Target, a polyketide cyclase from Pseudomonadota: MLPALTFSVSINRPAIEVYAFLADPENWPQWATGLASGIRQVNGIWYAQSPSGELPVDFSPRNDYGVLDHTVIPPGQAPVHVPMRVIANADSAEVLLTLFRQPGMADDIWQRDQNWVRKDLTQLQAVLTR

Starting minibinder: MRFLHPSVSDMVSKLREALASGEVERDGLSVFRYLYELTKGEIVKSEMMEVLKEVFPDDAETFFEAVKDRFQ

Predicted complex (target, then binder):
């Protein structure tokens, strides 16, 4: 069993609008600075742009459950699954994201990944509440 | 997430190129400054030590000691 932490942010917008924004991978570079400086689709496959090259990302199909689970597939490495979801909270939304500590990950890398997720979720909130 | 951050393997490859070109000197401070810029200030102690052990197996501890106080 891997150590896991779930992060969340409250966004003062209807959950349907928050989901619609996040369900479009083209919007992710606006907030997900840890994943992509850009993104493009080639033959139905999404690729996140990174300093190390392009990273295939398998996004959840559009759905009615607010599910935004995605899998990052670094070349030559095991896939990294990232559970993510939008939940309605009256006229507002909660966005949840779960990190799993990969085997052998050093404490300082684990802490940096956590801090990065917190920063990105804060950015998402800022983008959507303009 | 960390995916925009260079892997240790990528850092090792780029450092070796920079050493070969003379962009980086063979000392702890020069290597730290290069990796700090490459990672946009996000490099951590464990990554620095892992890179140093790979590129400078005999000098890794000495080079790390020269810069250890620059990490959070």
């Amino acid at each position: 069993m891997l150590p896991a932490l779930t992060f969340s942010v409250s966004i003062n917008r209807p959950a349907i609008e928050v989901y619609a924004f996040l369900a479009d991978p083209e919007n992710w570079p606006q907030w997900a600075t840890g994943l992509a400086s850009g993104i493009r689709q080639v033959n139905g496959i999404w690729y996140a742009q990174s300093p190390s090259g392009e990273l295939p990302v398998d996004f959840s199909p559009r759905n009615d459950y607010g599910v935004l689970d995605h899998t990052v597939i670094p070349p030559g490495q095991a896939p990294v699954h990232v559970p993510m979801r939008v939940i309605a909270n009256a006229d507002s939304a909660e966005v949840l994201l779960t990190l799993f500590r990969q085997p052998g990950m050093a404490d300082d890398i684990w802490q940096r990944d956590q801090n990065w997720v917190r920063k990105d979720l804060t950015q998402l909130q800022a983008v959507l509440t303009r | 997430m960390r995916f925009l951050h260079p892997s240790v393997s990528d850092m090792v490859s780029k450092l070796r190129e920079a050493l070969a070109s003379g962009e980086v000197e063979r000392d702890g401070l020069s290597v730290f400054r290069y990796l700090y810029e490459l990672t946009k200030g996000e490099i951590v102690k464990s990554e620095m030590m892992e890179v140093l052990k790979e590129v400078f197996p005999d000098d890794a501890e000495t080079f790390f000691e020269a810069v250890k106080d620059r990490f959070q």

Binding was judged from the interfaces of predicted structures, so structures and outcomes alike were computed, not measured.

## Mutant 1: L4F/S46V

The L4F/S46V variant probably bound less strongly than the starting design, which remained the current lead. Binder L4, in the N-terminal loop, had rested against target T33 to S37, S50 and P51, while binder S46, in helix 3, had hydrogen-bonded to target D108. Phenylalanine may have crowded the first site, and valine lacks serine's hydroxyl, but the mutant could not be placed reliably and neither edit could be singled out.

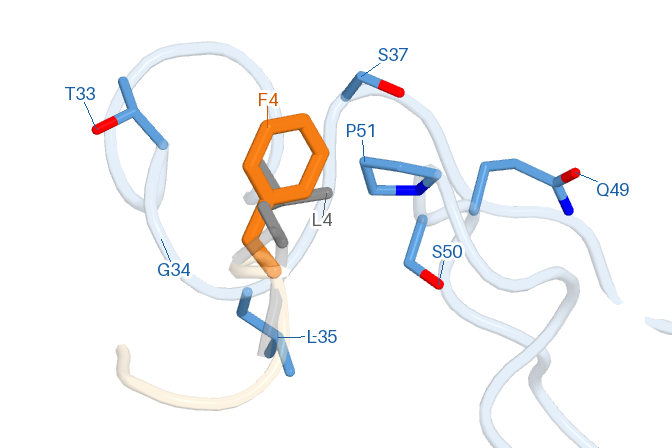
L4F beside target T33, G34, L35, S50 and P51, with the old side chain gray, the new one orange and target residues blue. These views use one predicted model apiece and draw its polar contacts as dashes; the text goes by what most predictions agree on, which may be fewer bonds.

## Mutant 2: K45Y

Predicted binding strength for the K45Y variant seemed level with the current lead, and the edit was not kept. Lysine and tyrosine at this helix 3 position both hydrogen-bonded to target D108 through the backbone, which probably explained why the side chain mattered little.

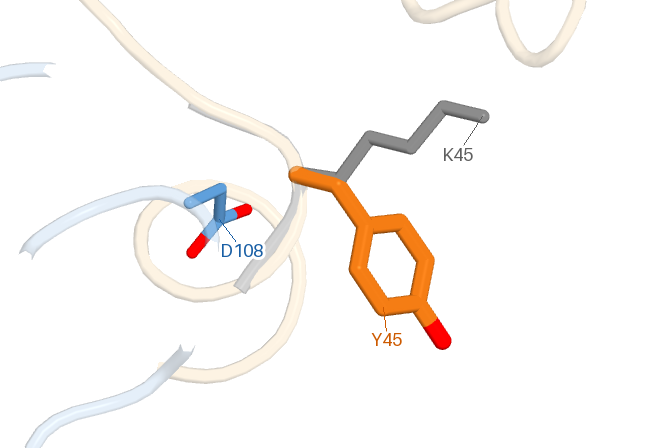
K45Y beside target D108.

## Mutant 3: V44F/E47W

The model suggested that V44F/E47W left affinity for the target far lower than before. Binder V44, in the loop before helix 3, had sat against target D108 and R112. Binder E47 had touched target I109 and formed a salt bridge with R112. No dependable complex emerged for the mutant. The large rings may not have fitted against the target helix, and losing the negative charge may also have hurt.

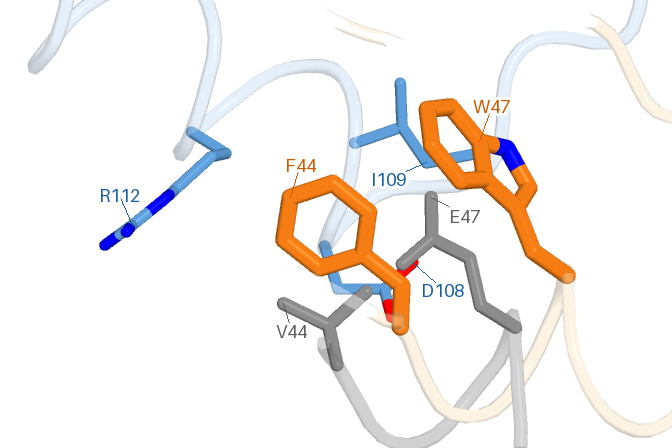
V44F/E47W with target D108, I109 and R112.

## Mutant 4: R2A

For R2A in the binder, the computed binding verdict was steady, and the current lead stayed. Binder R2, in the N-terminal loop, had formed a salt bridge with target D113. Alanine gave that up and touched target W116, while binder L4 lost contact with target P51. The salt bridge apparently offered little net benefit, as can happen when charged groups must shed water to pair.

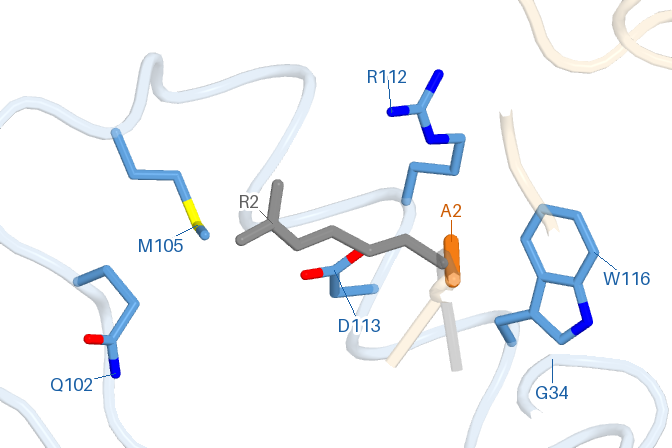
R2A near target R112, D113 and W116.

## Mutant 5: R2L/S46H

Modelling R2L/S46H suggested unchanged binding, and neither edit was carried forward. Binder L2 lay against target R112 and W116, with a backbone hydrogen bond to D113 replacing the salt bridge. Binder H46 kept the backbone bond to target D108, lost serine's side-chain bond, and reached target A106 and I109. Elsewhere, binder M1 gained target V80, while binder L4 and H5 lost target T33 and W116, respectively. Gains and losses may have cancelled.

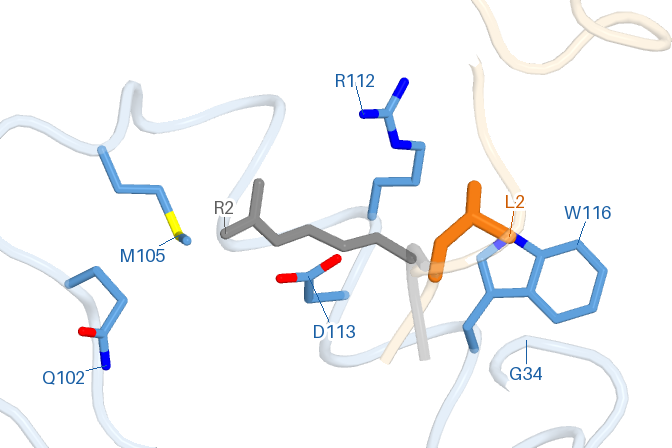
R2L near target R112, D113 and W116.

## Mutant 6: S46K

With S46K, the design ranked far below the current lead in predicted binding. Binder S46 had engaged target D108 through both backbone and hydroxyl. Although lysine could in principle pair with aspartate, the mutant found no convincing position on the target. A long, flexible chain was perhaps a poor substitute for serine's close hydrogen bonding.

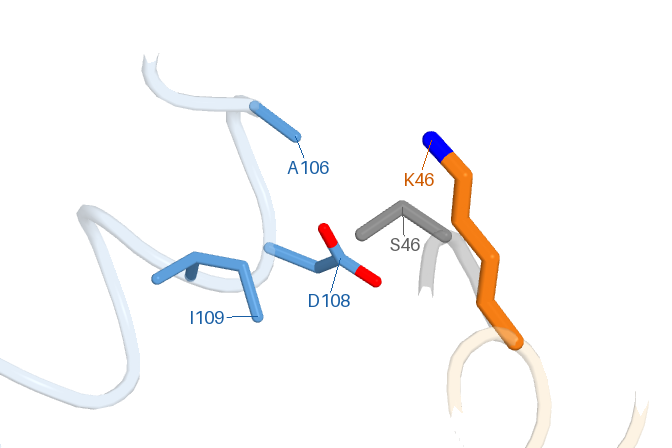
S46K with target A106, D108 and I109.

## Mutant 7: S46W

The S46W variant was predicted to bind far less strongly than the current lead. The edit removed the hydroxyl that had bonded to target D108, and the new contacts were too uncertain to read. Histidine had been tolerated here alongside R2L, so the missing hydroxyl was probably not the whole cause. Tryptophan's greater bulk may have kept helix 3 from seating.

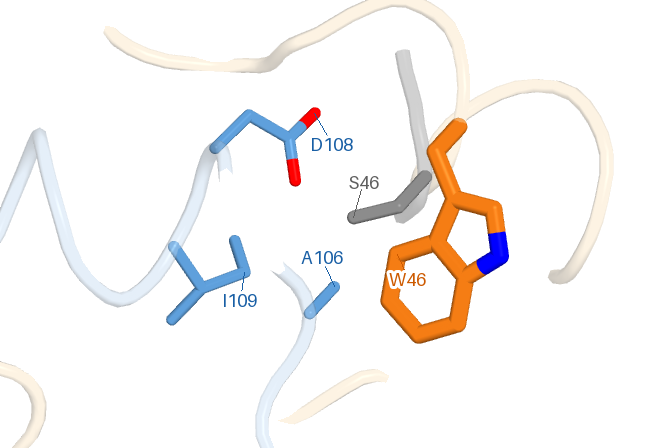
S46W with target A106, D108 and I109.

## Mutant 8: F3W/L4R

Modelled binding strength for F3W/L4R seemed on a par with the current lead, which was retained. Binder W3 kept phenylalanine's contacts with target L35, L55 and V72, but not P74 or V80. Binder R4 touched only target G34 and A36. Both positions lost their backbone bonds to target G34, and binder R2 lost its salt bridge. The thinner contacts did not explain why the prediction held up.

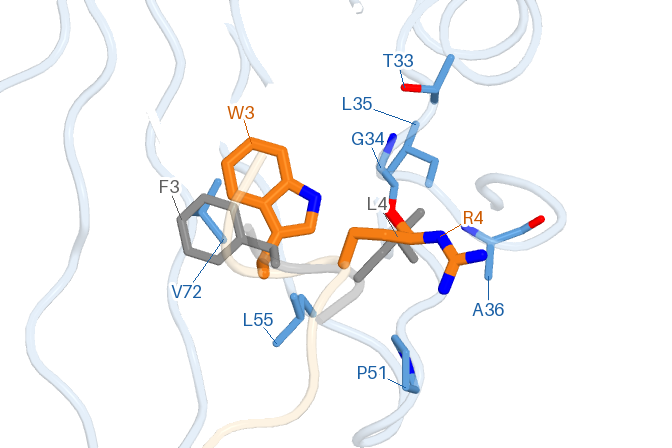
F3W/L4R among target G34, L35, A36, L55 and V72.

## Mutant 9: L4V/E47Q

The model suggested that L4V/E47Q left affinity lower than that of the current lead. It gave no trustworthy bound arrangement. Valine has less reach than the leucine that had lain along the target loop around G34, and glutamine cannot reproduce binder E47's salt bridge with target R112. Either edit, or both, could have been responsible.

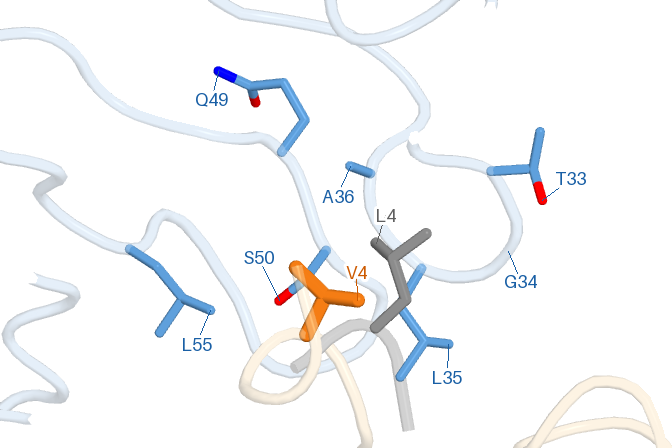
L4V near target T33, G34, L35, A36 and S50.

## Mutant 10: V44N

The predicted binding verdict for V44N in the binder was much worse. Valine had nestled against target D108 and R112, whereas the mutant could not be positioned with any certainty. Asparagine is similar in size but polar, so this lone edit suggested that the site needed valine's nonpolar surface or its branched shape.

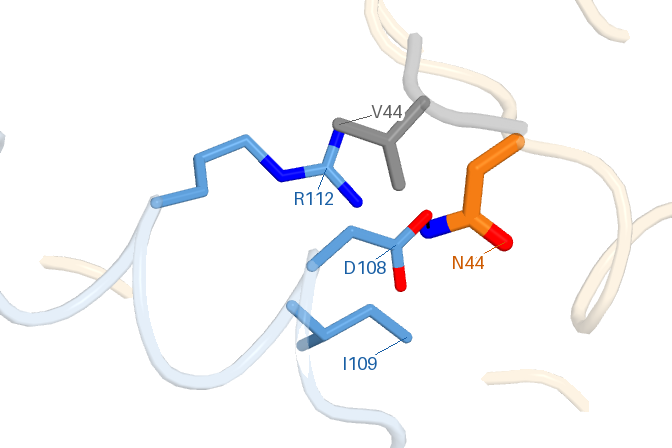
V44N with target D108, I109 and R112.

## Mutant 11: M1I

Modelling M1I suggested unchanged binding, and methionine was retained. Binder M1 had reached L97 on a target strand. Isoleucine met target V82 and L99 instead, and binder L4 slipped away from target T33. One set of hydrophobic contacts seemed to stand in for another.

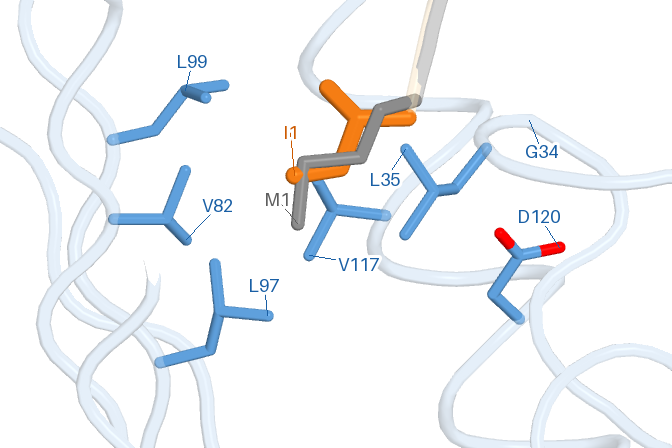
M1I among target L35, V82, L97 and L99.

## Mutant 12: S46Y/E47M

With S46Y/E47M, predicted binding fell far below that of the current lead. These helix 3 edits removed the hydroxyl bonded to target D108 and the charge paired with target R112, and no reliable complex was obtained. The result fitted a preference for those polar pairings, though it did not separate the edits.

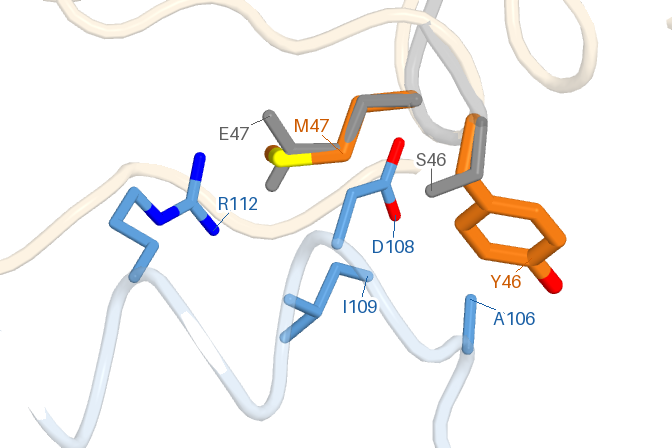
S46Y/E47M laid onto the earlier design's pose, with target A106, D108, I109 and R112.

## Mutant 13: R2P

The R2P variant was predicted to bind more strongly, and it became the current lead. Proline exchanged the salt bridge for close contact with D113, W116 and V117 on the target helix. Binder M1 gained a backbone-to-backbone hydrogen bond with target T33, and binder V44 reached target I109. In return, binder F3 lost its bond to target G34 and its contacts with L35 and V80.

Alanine here had made no difference, nor had leucine alongside S46H, so removing arginine was unlikely to be enough. Proline's ring restricts the backbone, and it may have held the loop in a useful shape while offering a compact nonpolar face.

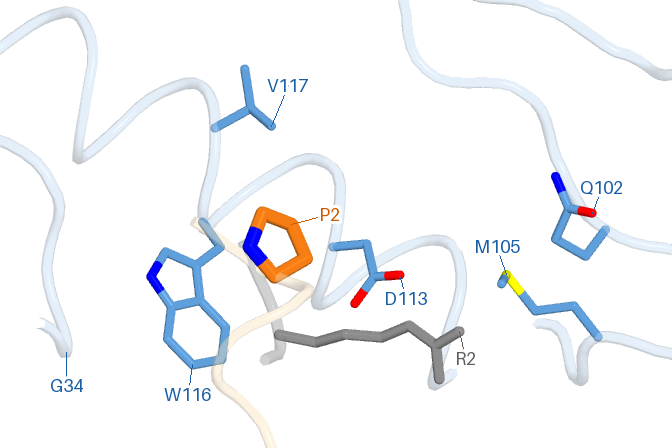
R2P beside target D113, W116 and V117.

## Mutant 14: D10A/E42R

Predicted binding strength for D10A/E42R seemed higher than for the current lead, and both edits were carried forward with R2P. Binder D10, in helix 1, had leaned on target S52, which alanine only grazed. At binder loop position 42, arginine preserved the backbone bond to target R112 and the contact with W116, but gave up glutamate's salt bridge with target K119. These losses did not explain the gain, and neither edit was tested alone.

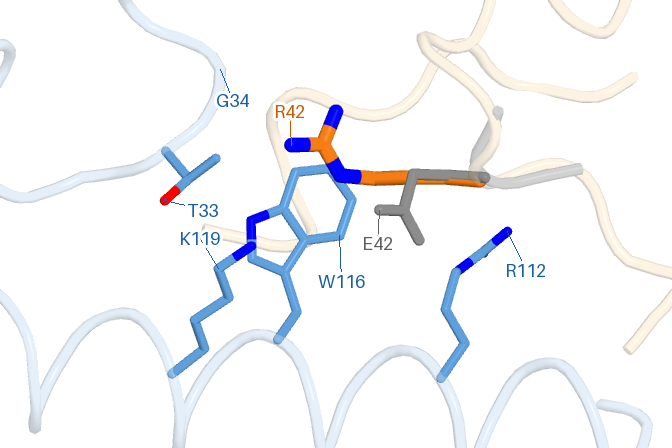
E42R near target R112, W116 and K119.

## Mutant 15: M1Q

The model suggested that M1Q left affinity far lower than before. In the current lead, binder M1 touched target W31, A32 and L97, and its backbone bonded to T33 and D120. Glutamine kept target W31 and D120 and added W28, but lost the rest. Binder R42 also came close to the like-charged target K119. Since isoleucine had been tolerated in the starting design, a polar amide probably suited this largely hydrophobic site poorly.

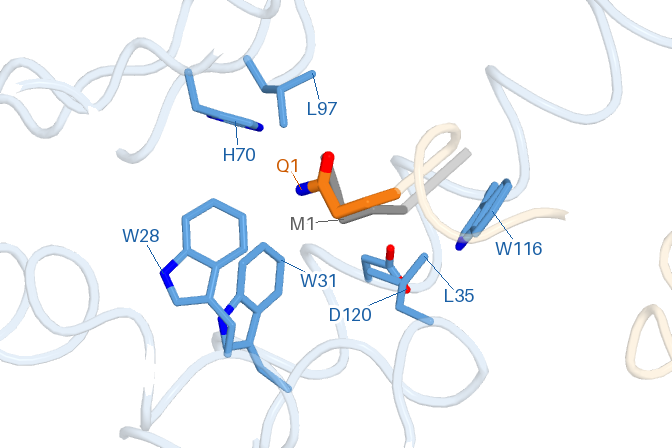
M1Q among target W28, W31, L97 and D120.

## Mutant 16: H5Y

For H5Y in the binder, the verdict was a large drop in predicted binding. Like histidine, tyrosine at this loop position hydrogen-bonded to target R112 and lay against R112 and W116. Binder F3 also gained contact with target W28. Nothing in these contacts accounted for the drop.

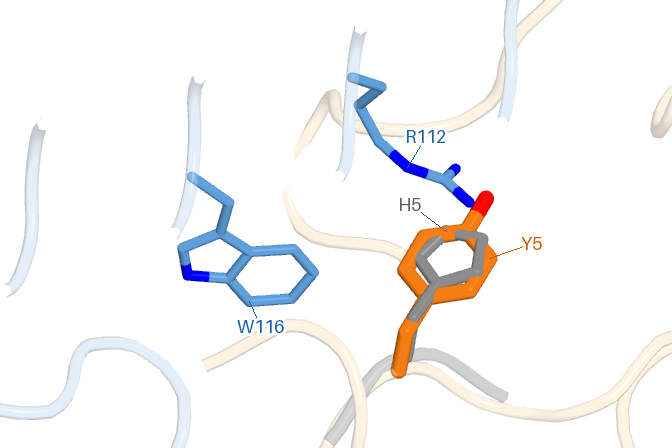
H5Y beside target R112 and W116.

## Mutant 17: K14L

Modelling K14L suggested unchanged binding, so the current lead kept its lysine. Both side chains at this helix 1 position touched target S52, which implied that the contact did not depend on a positive charge.

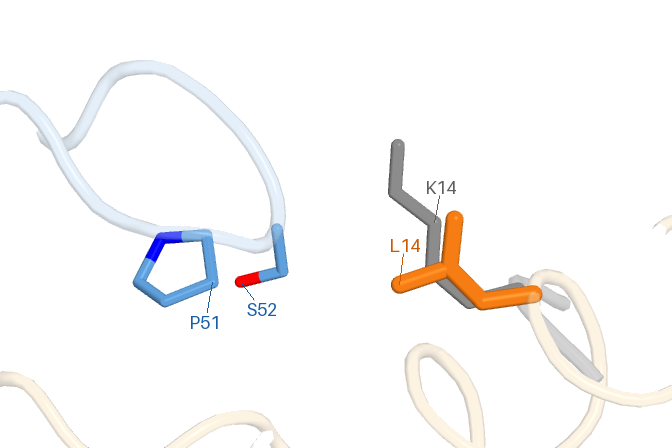
K14L near target P51 and S52.

## Mutant 18: L38K/E47K

With L38K/E47K, the binder was expected to rank far below the current lead. Binder L38, in helix 2, had rested on target P51, and binder E47 had paired with target R112. The mutant's placement was unresolved. One lysine put a charge at a nonpolar contact, and the other could have turned attraction to R112 into repulsion, but their shares of the loss were unknown.

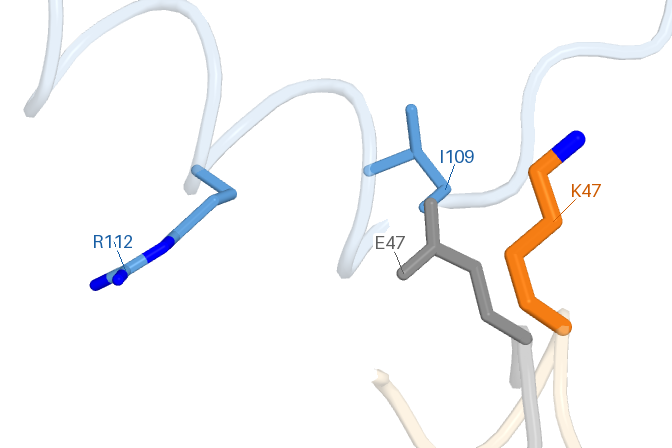
E47K beside target I109 and R112.

## Mutant 19: P2A

The P2A variant was predicted to bind much less strongly than the current lead, so proline stayed. Alanine still touched target D113 and W116 but no longer reached V117. Binder M1 lost target W31, L97 and the backbone bond to T33. New contacts from binder F3 to target V82, and from binder L4 to target A48 and L55, evidently did not compensate. This supported the inference that proline helped to position its neighbour as well as fitting the target helix.

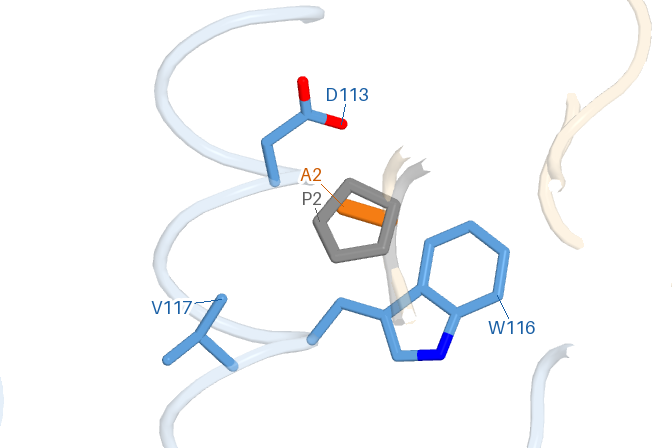
P2A beside target D113, W116 and V117.

## The resulting design

The best design overall carried R2P/D10A/E42R and ranked far above the start in predicted binding, with a confidently modelled interface.

Its sequence: MPFLHPSVSAMVSKLREALASGEVERDGLSVFRYLYELTKGRIVKSEMMEVLKEVFPDDAETFFEAVKDRFQ

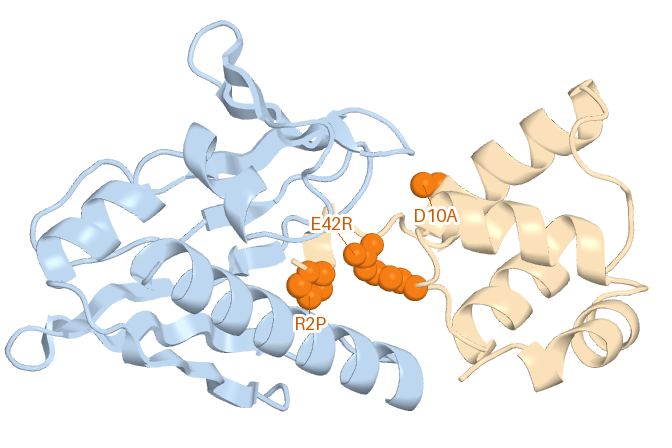
The whole final complex, with the target pale blue, the binder pale orange and the side chains of R2P/D10A/E42R as orange spheres.

## What the predictions favored

The binder's N-terminal loop carried one part of the interface. The predictions favored a hydrophobic residue at position 1, reaching the target strands near L97, and proline at position 2 against target D113, W116 and V117. Binder F3 ended up against target H70 and V72, and binder L4 against target G34 and L35, although F3W/L4R showed some latitude there. At position 5, beside target R112 and W116, histidine was strongly preferred to tyrosine.

Binder positions 42 to 47 carried the other part, along the target helix. The favored combination was a compact nonpolar valine at 44, serine at 46 bonding to target D108, and glutamate at 47 pairing with target R112. Every mutant that replaced E47 fared worse, though each also carried another edit. Binder positions 14 and 45 tolerated the replacements tried, while A10 and R42 were supported only as a pair.

The predictions argued against a polar amide at binder position 1 or 44, alanine in place of proline at 2, tyrosine at 5, and lysine or tryptophan at 46. On the weaker evidence of paired edits, they also discouraged phenylalanine or valine at 4, lysine at 38, a large ring at 44, and giving up the negative charge at 47.